The target is the ATPase component of an ABC-type transport system from Burkholderiales.

Target sequence: MKSDAWLQVDALDVVAAAHQPALARNLSFRLQPGQRLGLIGRNGAGKSTLLRQLAGLLPLHGERAAVQLAGQPLSELGPERLAALRTLMPAQPRDRFNLSALALLELSQPEPDGPSAHEALRRVDAWALRDRPVLDLSAGERQRVSLAQALVQGATLLLLDEPVAFQDPGHQSLVGTVLSNLSDRVVVFCAHDVNWVARCATHVLGLGLQQQAQGWFFDTCEAALQAERLHHLYDCRWTQLRDANGLSAWVAL

The site spans several helices, a short stretch of strand and neighbouring loops, and mixes nonpolar side chains with charged ones, notably arginines. The binder is a helical minibinder of 64 residues.

Starting sequence: MSEKEKVKILKEAYRKLRRYGSSDPEKLDELYEIFKDMLKKHGFSDEEVDEIFDLLANIGGIPR

Folding the sequences together gives this model.
């Protein structure tokens, strides 16, 4: 009845290239609209690789590996269906056309009845940049334009590679609010700031556990973030500080 | 060429690649060459053509 999740991942090995050892084995998890999965772990643990596998840009590995988007096997989706179901925001956009930010968003809108480019730029505090050539933008400004590009595609699955890179704390908070208000989308993102992940994510997937054969853990954000797990992910000790209202912060020691 | 004309040309090219790229992986190299020639006829540089495929991959999963 309600057993089918919008994003279903079963028995997936995270593999960056053919013949390389798996970075994680037998990965399985499910997400529904309104959920946001934060990928954490050291660089090279497979975060970007997993995003690209879920985007259909890298092969699925594993004997029984299966990924379904909206109940449809990823392996059966062509480019037209993929564009309707998911988008990928890369960590480092390449800008060769020197288009204005607004023109670039118009390229990302495959359907005229999808999300407004004007509204997307306002939501990420980039409306003032709309007529600026993208090569003139700061890294932080360009990153906010990239998030708006992902939003205007209108796909349910958002795969976001470091969406808060180069942002000051105010803009990191803004991005967290934008993502938290996407009640009809499934978000998978990676970020290196565990505290930002803790505030933004509903669920967490840790990659790169050295002491486990599978190399990963998955749970709700509160259950997943534990000092012992962060220690094994990052090879350093962690502690959690709390204020009187229960607001917490993780500190690497 | 104006930004509106560039966007129109690029969206038309994306629509064609999306439609044909779903049907036959062996034809993808031919589609790339046809698409590349069309963009070059409209005045896009080799660098611009090379990078449109990265954008199209991110939007629609069209492999490079």
């Amino acid at each position: 009845m309600k057993s089918d999740a919008w994003l279903q991942v079963d028995a997936l090995d995270v593999v960056a290239a053919a013949h390389q050892p798996a970075l994680a084995r037998n990965l399985s998890f499910r997400l529904q609209p309104g959920q946001r999965l934060g990928l954490i772990g050291r660089n090279g643990a497979g975060k970007s690789t997993l995003l690209r596998q879920l985007a259909g840009l890298l092969p699925l590995h594993g004997e029984r590996a299966a990924v379904q988007l909206a109940g449809q096997p990823l392996s059966e989706l062509g480019p037209e269906r993929l564009a309707a179901l998911r988008t990928l925001m890369p960590a480092q956009p390449r800008d060769r056309f020197n288009l204005s930010a607004l023109a670039l968003l118009e390229l990302s809108q495959p359907e005229p009845d999808g999300p407004s480019a004007h509204e997307a730029l306002r939501r990420v505090d980039a409306w003032a940049l709309r007529d600026r050539p993208v090569l003139d933008l700061s890294a932080g400004e360009r990153q906010r334009v990239s998030l708006a590009q992902a939003l205007v595609q209108g796909a349910t699955l958002l795969l976001l590679d470091e969406p808060v890179a180069f942002q000051d704390p105010g803009h990191q908070s803004l991005v967290g609010t934008v993502l938290s208000n996407l009640s009809d989308r499934v978000v998978v993102f990676c970020a290196h700031d565990v505290n930002w992940v803790a505030r933004c994510a509903t669920h967490v997937l840790g990659l790169g556990l050295q002491q486990q054969a599978q190399g990963w853990f998955f749970d709700t954000c509160e259950a997943a973030l534990q000092a012992e797990r962060l220690h094994h992910l990052y090879d350093c000790r962690w502690t959690q500080l709390r204020d009187a209202n229960g607001l917490s912060a993780w500190v690497a020691l | 060429m104006s930004e509106k004309e560039k966007v129109k040309i690029l969206k038309e090219a994306y629509r064609k690649l999306r439609r044909y790229g779903s049907s036959d992986p062996e034809k993808l190299d031919e589609l790339y060459e046809i698409f590349k020639d069309m963009l070059k006829k409209h005045g896009f540089s080799d660098e611009e053509v090379d990078e449109i495929f990265d954008l199209l991959a991110n939007i629609g999963g069209i492999p490079r």

All structures and binding effects described here, however plausible, are computed rather than measured.

The first variant puts isoleucine in place of Val7, which sits in the binder's first helix against target Ala103. It ranks worse than the start and is dropped. Isoleucine still meets Ala103, so the contacts leave the loss unexplained, though the extra carbon may fit poorly.

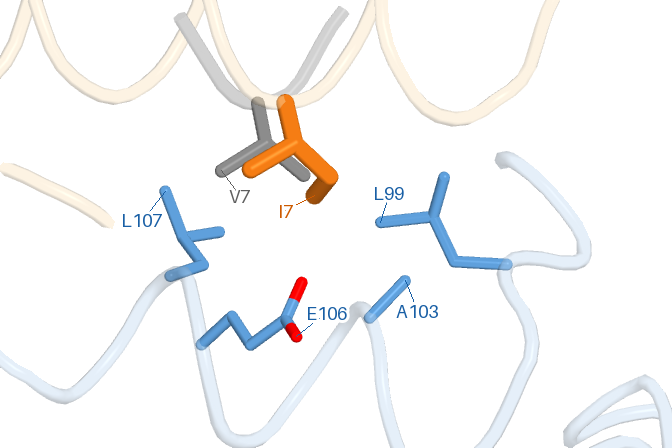
Isoleucine in place of Val7 near target Ala103 and Leu107, with the old side chain gray, the new one orange and target residues blue. These views use one predicted model apiece and draw its polar contacts as dashes; the description keeps to bonds found in a majority of the models.

Four mutations come together next: lysine in place of Glu3, arginine in place of Lys11, aspartate in place of Asn58 and leucine in place of Ile59. Glu3 hydrogen-bonds to target Ser100, and Lys11 to the target backbone at Glu106 and Gln109. In the third helix, the backbones of Asn58 and Ile59 bond to target Arg86. Predicted binding is far weaker, and the starting design stays. No reliable bound arrangement emerges. Reversing the charge at binder position 3 could disrupt its hydrogen bonds, but no mutation can be blamed individually.

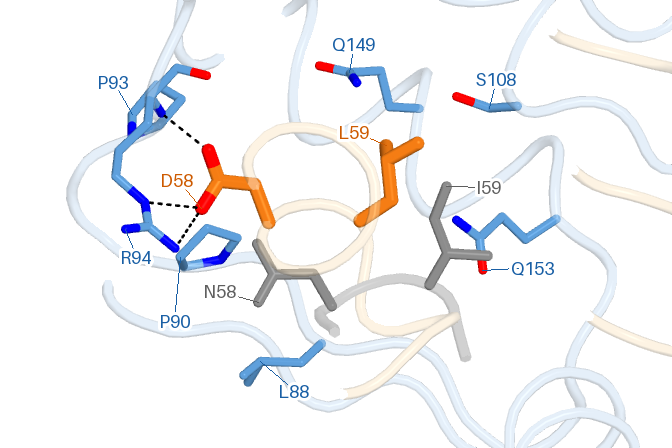
Leucine in place of Ile59 and aspartate in place of Asn58, near target Pro93, Arg94 and Gln153.

Glutamate in place of Gly61 changes a residue in the binder's tail that grazes target Leu57, Leu82 and Arg86. This is predicted to be very harmful and is set aside. The binder can no longer be placed with confidence, perhaps because a long, charged side chain is hard to accommodate here.

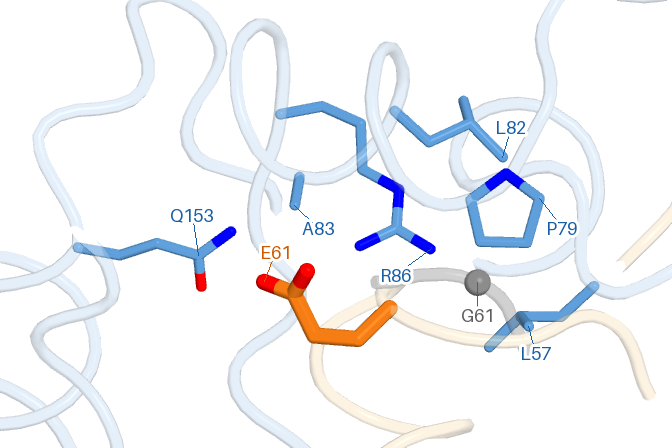
Glutamate in place of Gly61, laid onto the earlier design's pose, near target Leu57, Leu82 and Arg86.

Glutamine in place of Asn58 lengthens a residue whose backbone bonds to target Arg86. The variant ranks far better and becomes the best design so far. Gln58 itself only brushes target Pro90, Pro93 and Arg94. Elsewhere, binder Ile59 trades its backbone hydrogen bonds for packing against target Leu107, and binder Arg18 gains a backbone bond to target Glu80. A salt bridge forms from binder Asp50 to target Arg96, while one from binder Asp54 to target Arg94 disappears. The benefit probably comes from this wider resettling.

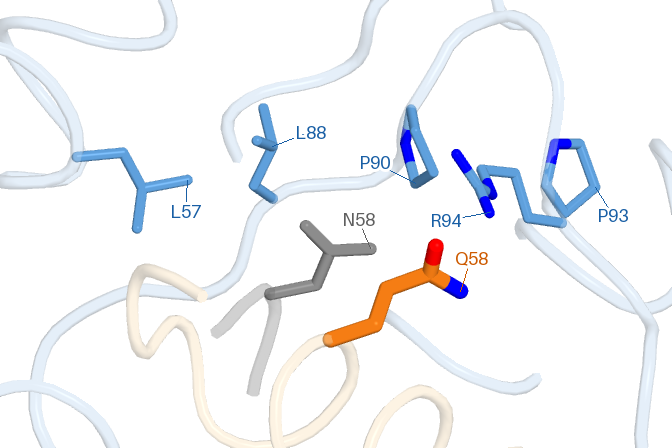
Glutamine in place of Asn58, near target Pro90, Pro93 and Arg94.

With Gln58 carried forward, leucine goes in place of Phe44, a binder loop residue resting against target Phe97. Predicted binding is much weaker, so phenylalanine stays. The variant has no dependable modelled pose. Leucine is smaller and not aromatic, and may be unable to cover the target's ring or support the binder's fold in the same way.

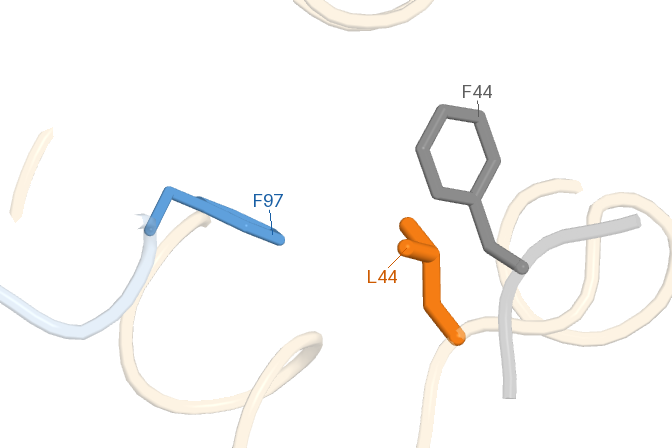
Leucine in place of Phe44, beside target Phe97.

Aspartate in place of Glu51 shortens a third-helix side chain that lies against target Arg96 and Phe97. It ranks worse and is not kept. Asp51 reaches only Arg96, and binder Asp50 and Asp54 both lose salt bridges to that arginine. Since the charge is unchanged, glutamate's length is the likely advantage.

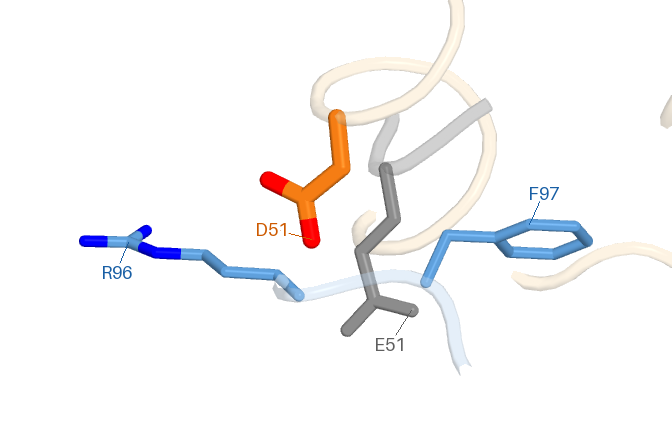
Aspartate in place of Glu51, beside target Arg96 and Phe97.

The next variant has valine in place of Glu48, which touches target Phe97, and glutamine in place of Asp50, which pairs with target Arg96. The combination is predicted to be very harmful and is discarded. Val48 still touches Phe97, but Gln50 has no lasting contact, and binder Asp54 also loses its bridge to Arg96, although binder Glu51 gains one. Removing two acids near an arginine is a plausible cause, with neither mutation tested alone.

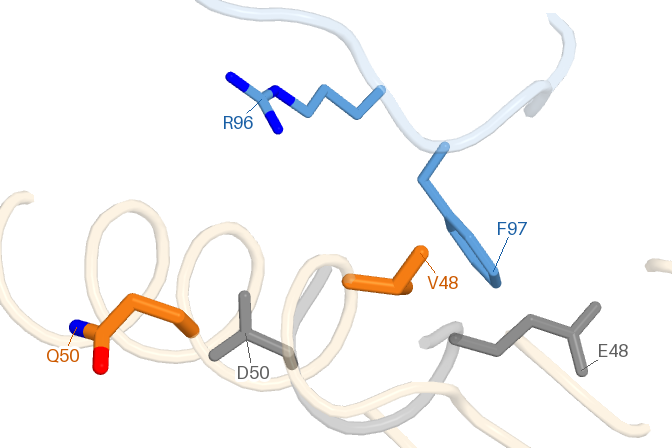
Valine in place of Glu48 and glutamine in place of Asp50, near target Arg96 and Phe97.

Serine in place of Leu56 alters a third-helix residue in contact with target Leu107. The variant ranks far worse, and leucine is retained. Serine makes no steady contact, the binder's salt bridges to target Arg96 vanish, and binder Glu51 ends up near the like charge of target Asp95. Leucine's nonpolar bulk probably helps seat the whole helix.

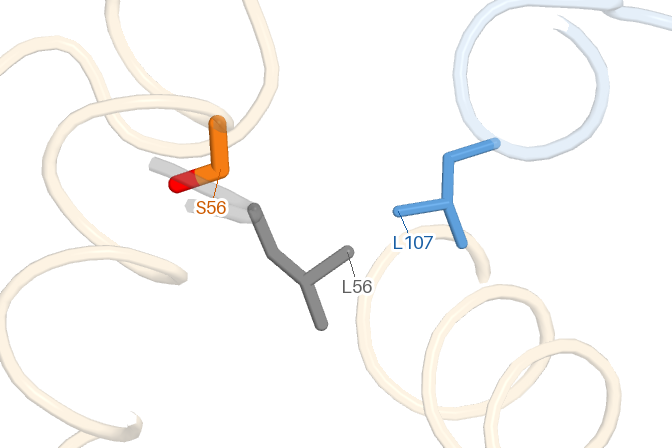
Serine in place of Leu56, near target Leu107.

In the tail, glutamate goes in place of Pro63, which leans on target Leu57. The mutation is predicted to be harmless but brings no clear gain, and the best design so far is unchanged. Glu63 keeps that contact and adds a salt bridge to target Arg52. Competition from water may leave such a bridge worth little.

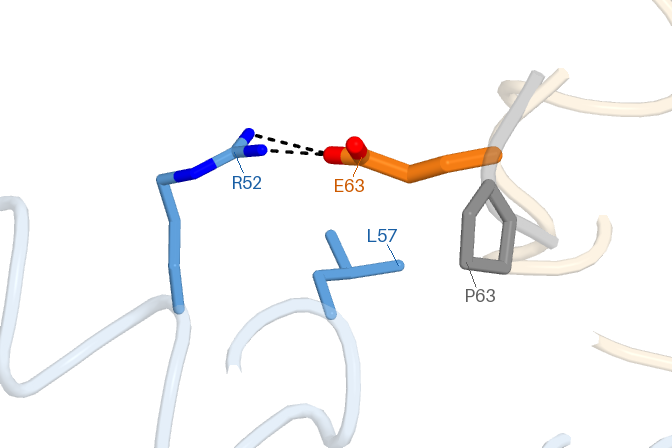
Glutamate in place of Pro63, near target Arg52 and Leu57.

Glutamate in place of Pro63 then appears alongside glutamine in place of Lys6, lysine in place of Arg19 and glutamine in place of Ser23. In the first helix, Lys6 grazes target Phe97 and Arg19 forms a salt bridge with target Glu80, while the loop residue Ser23 has no steady partner. This variant ranks better, and all four mutations are carried forward. Gln23 now meets target Leu57, Glu63 again pairs with target Arg52, and Gln6 and Lys19 touch the target only lightly. Binder Gln58 also settles against target Pro90 and Pro93. The added packing may explain the gain, but no single mutation can be credited.

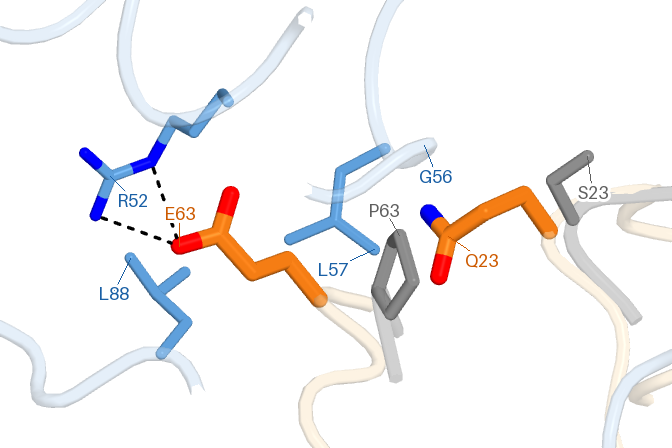
Glutamate in place of Pro63 and glutamine in place of Ser23, near target Arg52 and Leu57, with the old binder laid onto the new pose.

Another variant has tyrosine in place of Lys11, phenylalanine in place of both Glu48 and Ile62, and histidine in place of Asp54. On the target, Lys11 engages Glu106 and Leu107, Glu48 touches Phe97, Ile62 brushes Leu57, and Asp54 pairs with Arg96. Predicted binding is far weaker, and none is kept. Each new ring finds a contact, with Tyr11 reaching target Pro112, but the binder shifts, position 54 loses its salt bridge, and binder Leu10 leaves target Phe97. Together, the rings seem to displace a better fit.

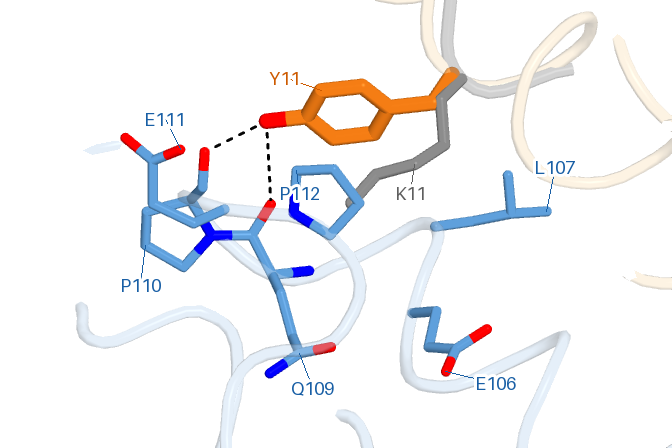
Tyrosine in place of Lys11, near target Glu106, Leu107, Gln109, Pro110 and Pro112.

Leucine in place of Ala57 is paired with alanine in place of Gly61. Ala57, in the third helix, has no steady target contact, while Gly61 lightly touches target Leu57 and Arg86. The pair is predicted to be helpful and joins the best design so far. The new leucine also lacks a steady contact, and Ala61 adds only a light touch on target Leu88. The contacts explain little, though alanine may steady the tail by restricting its backbone.

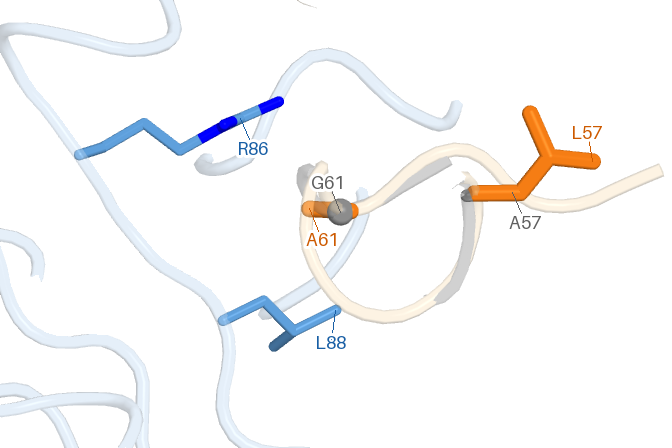
Alanine in place of Gly61 and leucine in place of Ala57, near target Arg86 and Leu88.

Glutamate in place of Ala61 revisits that tail position, which now skims target Leu57, Arg86 and Leu88. It ranks worse, so alanine stays. Glu61 forms a salt bridge with target Arg86 and a hydrogen bond to the backbone of target Leu88, but binder Arg18 and Gln23 lose packing. Accommodating glutamate apparently costs more than its new bonds return.

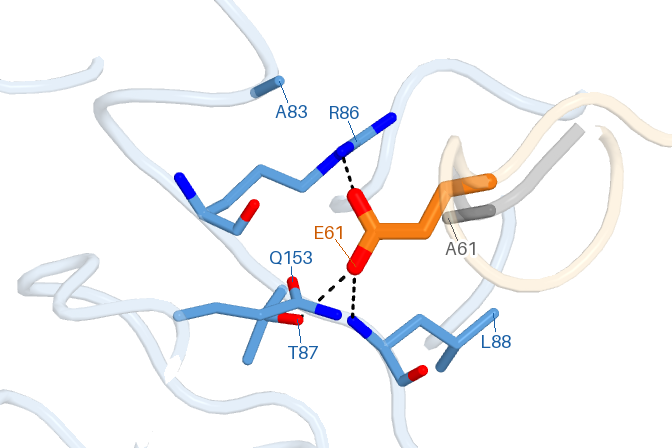
Glutamate in place of Ala61, near target Arg86, Thr87 and Leu88.

Methionine in place of Leu10 changes a first-helix residue touching both target Phe97 and Leu107. Predicted binding is about the same, and leucine remains. Methionine keeps both contacts, suggesting that either nonpolar chain can fill this space.

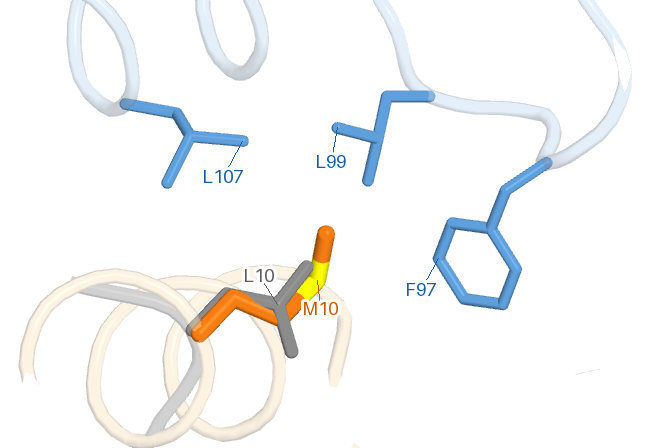
Methionine in place of Leu10, near target Phe97, Leu99 and Leu107.

Isoleucine goes in place of Lys27, a second-helix residue with no lasting target contact. The variant ranks about level and is not adopted. Isoleucine finds no partner either, which likely explains the indifference.

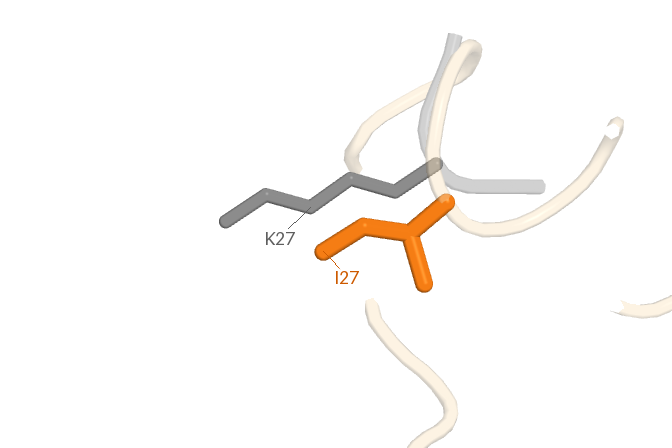
Isoleucine in place of Lys27, with no target residue close enough to draw.

Asparagine in place of Gly60 adds a side chain at the end of the third helix, where glycine just reaches target Arg86. It is predicted to be harmless, without a clear benefit, and glycine is kept. Asn60 makes the same glancing contact, and packing gained and lost elsewhere may cancel out.

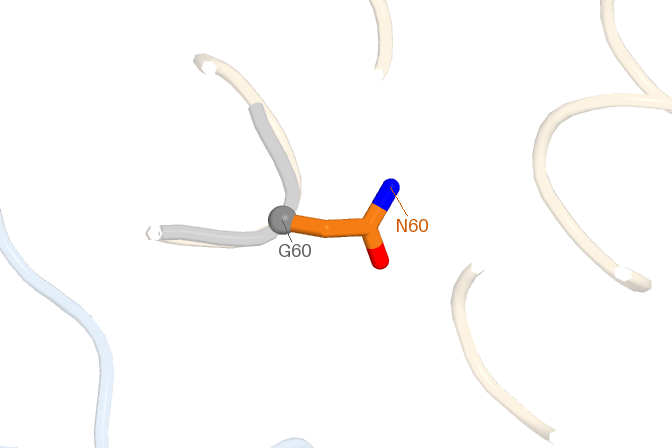
Asparagine in place of Gly60, with no target residue close enough to draw.

The best design overall carries Gln6, Lys19, Gln23, Leu57, Gln58, Ala61 and Glu63. It ranks far better than the start, and its interface is predicted with confidence.

Final sequence: MSEKEQVKILKEAYRKLRKYGSQDPEKLDELYEIFKDMLKKHGFSDEEVDEIFDLLLQIGAIER

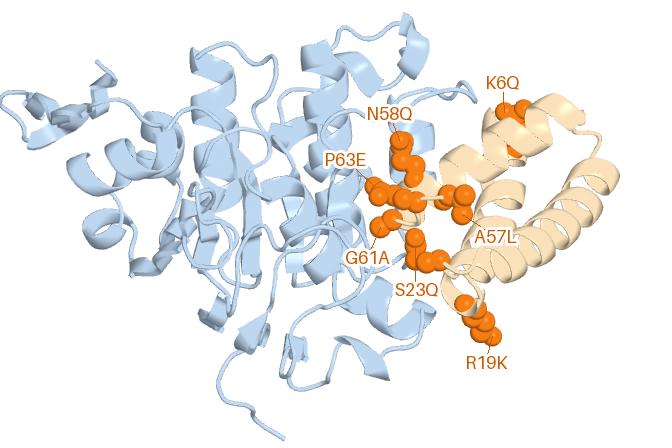
The final complex, with the target pale blue, the binder pale orange and side chains that differ from the start as orange spheres.

The predictions favor a binder that covers target Phe97 and Leu107 with nonpolar side chains: phenylalanine at binder position 44, leucine at 56 and leucine or methionine at 10, supported by Ile52, Leu55 and Ile59. Valine is preferred to isoleucine at 7, facing target Ala103. Around target Arg96 and Phe97, they favor keeping the third helix acidic, with glutamate's full reach at 51. Binder Glu3 and Lys11 supply hydrogen bonds to the target backbone, though neither is tested alone.

The clearest single gain is glutamine at 58, which in the final model lies against target Pro93 and bonds to the backbone of target Arg94. Position 61 appears best kept small, while 27, 60 and 63 tolerate the substitutions tried. The predictions argue against shrinking Phe44 or Leu56, placing glutamate at 61, or adding several bulky rings at once, and a new salt bridge is no assurance of stronger predicted binding.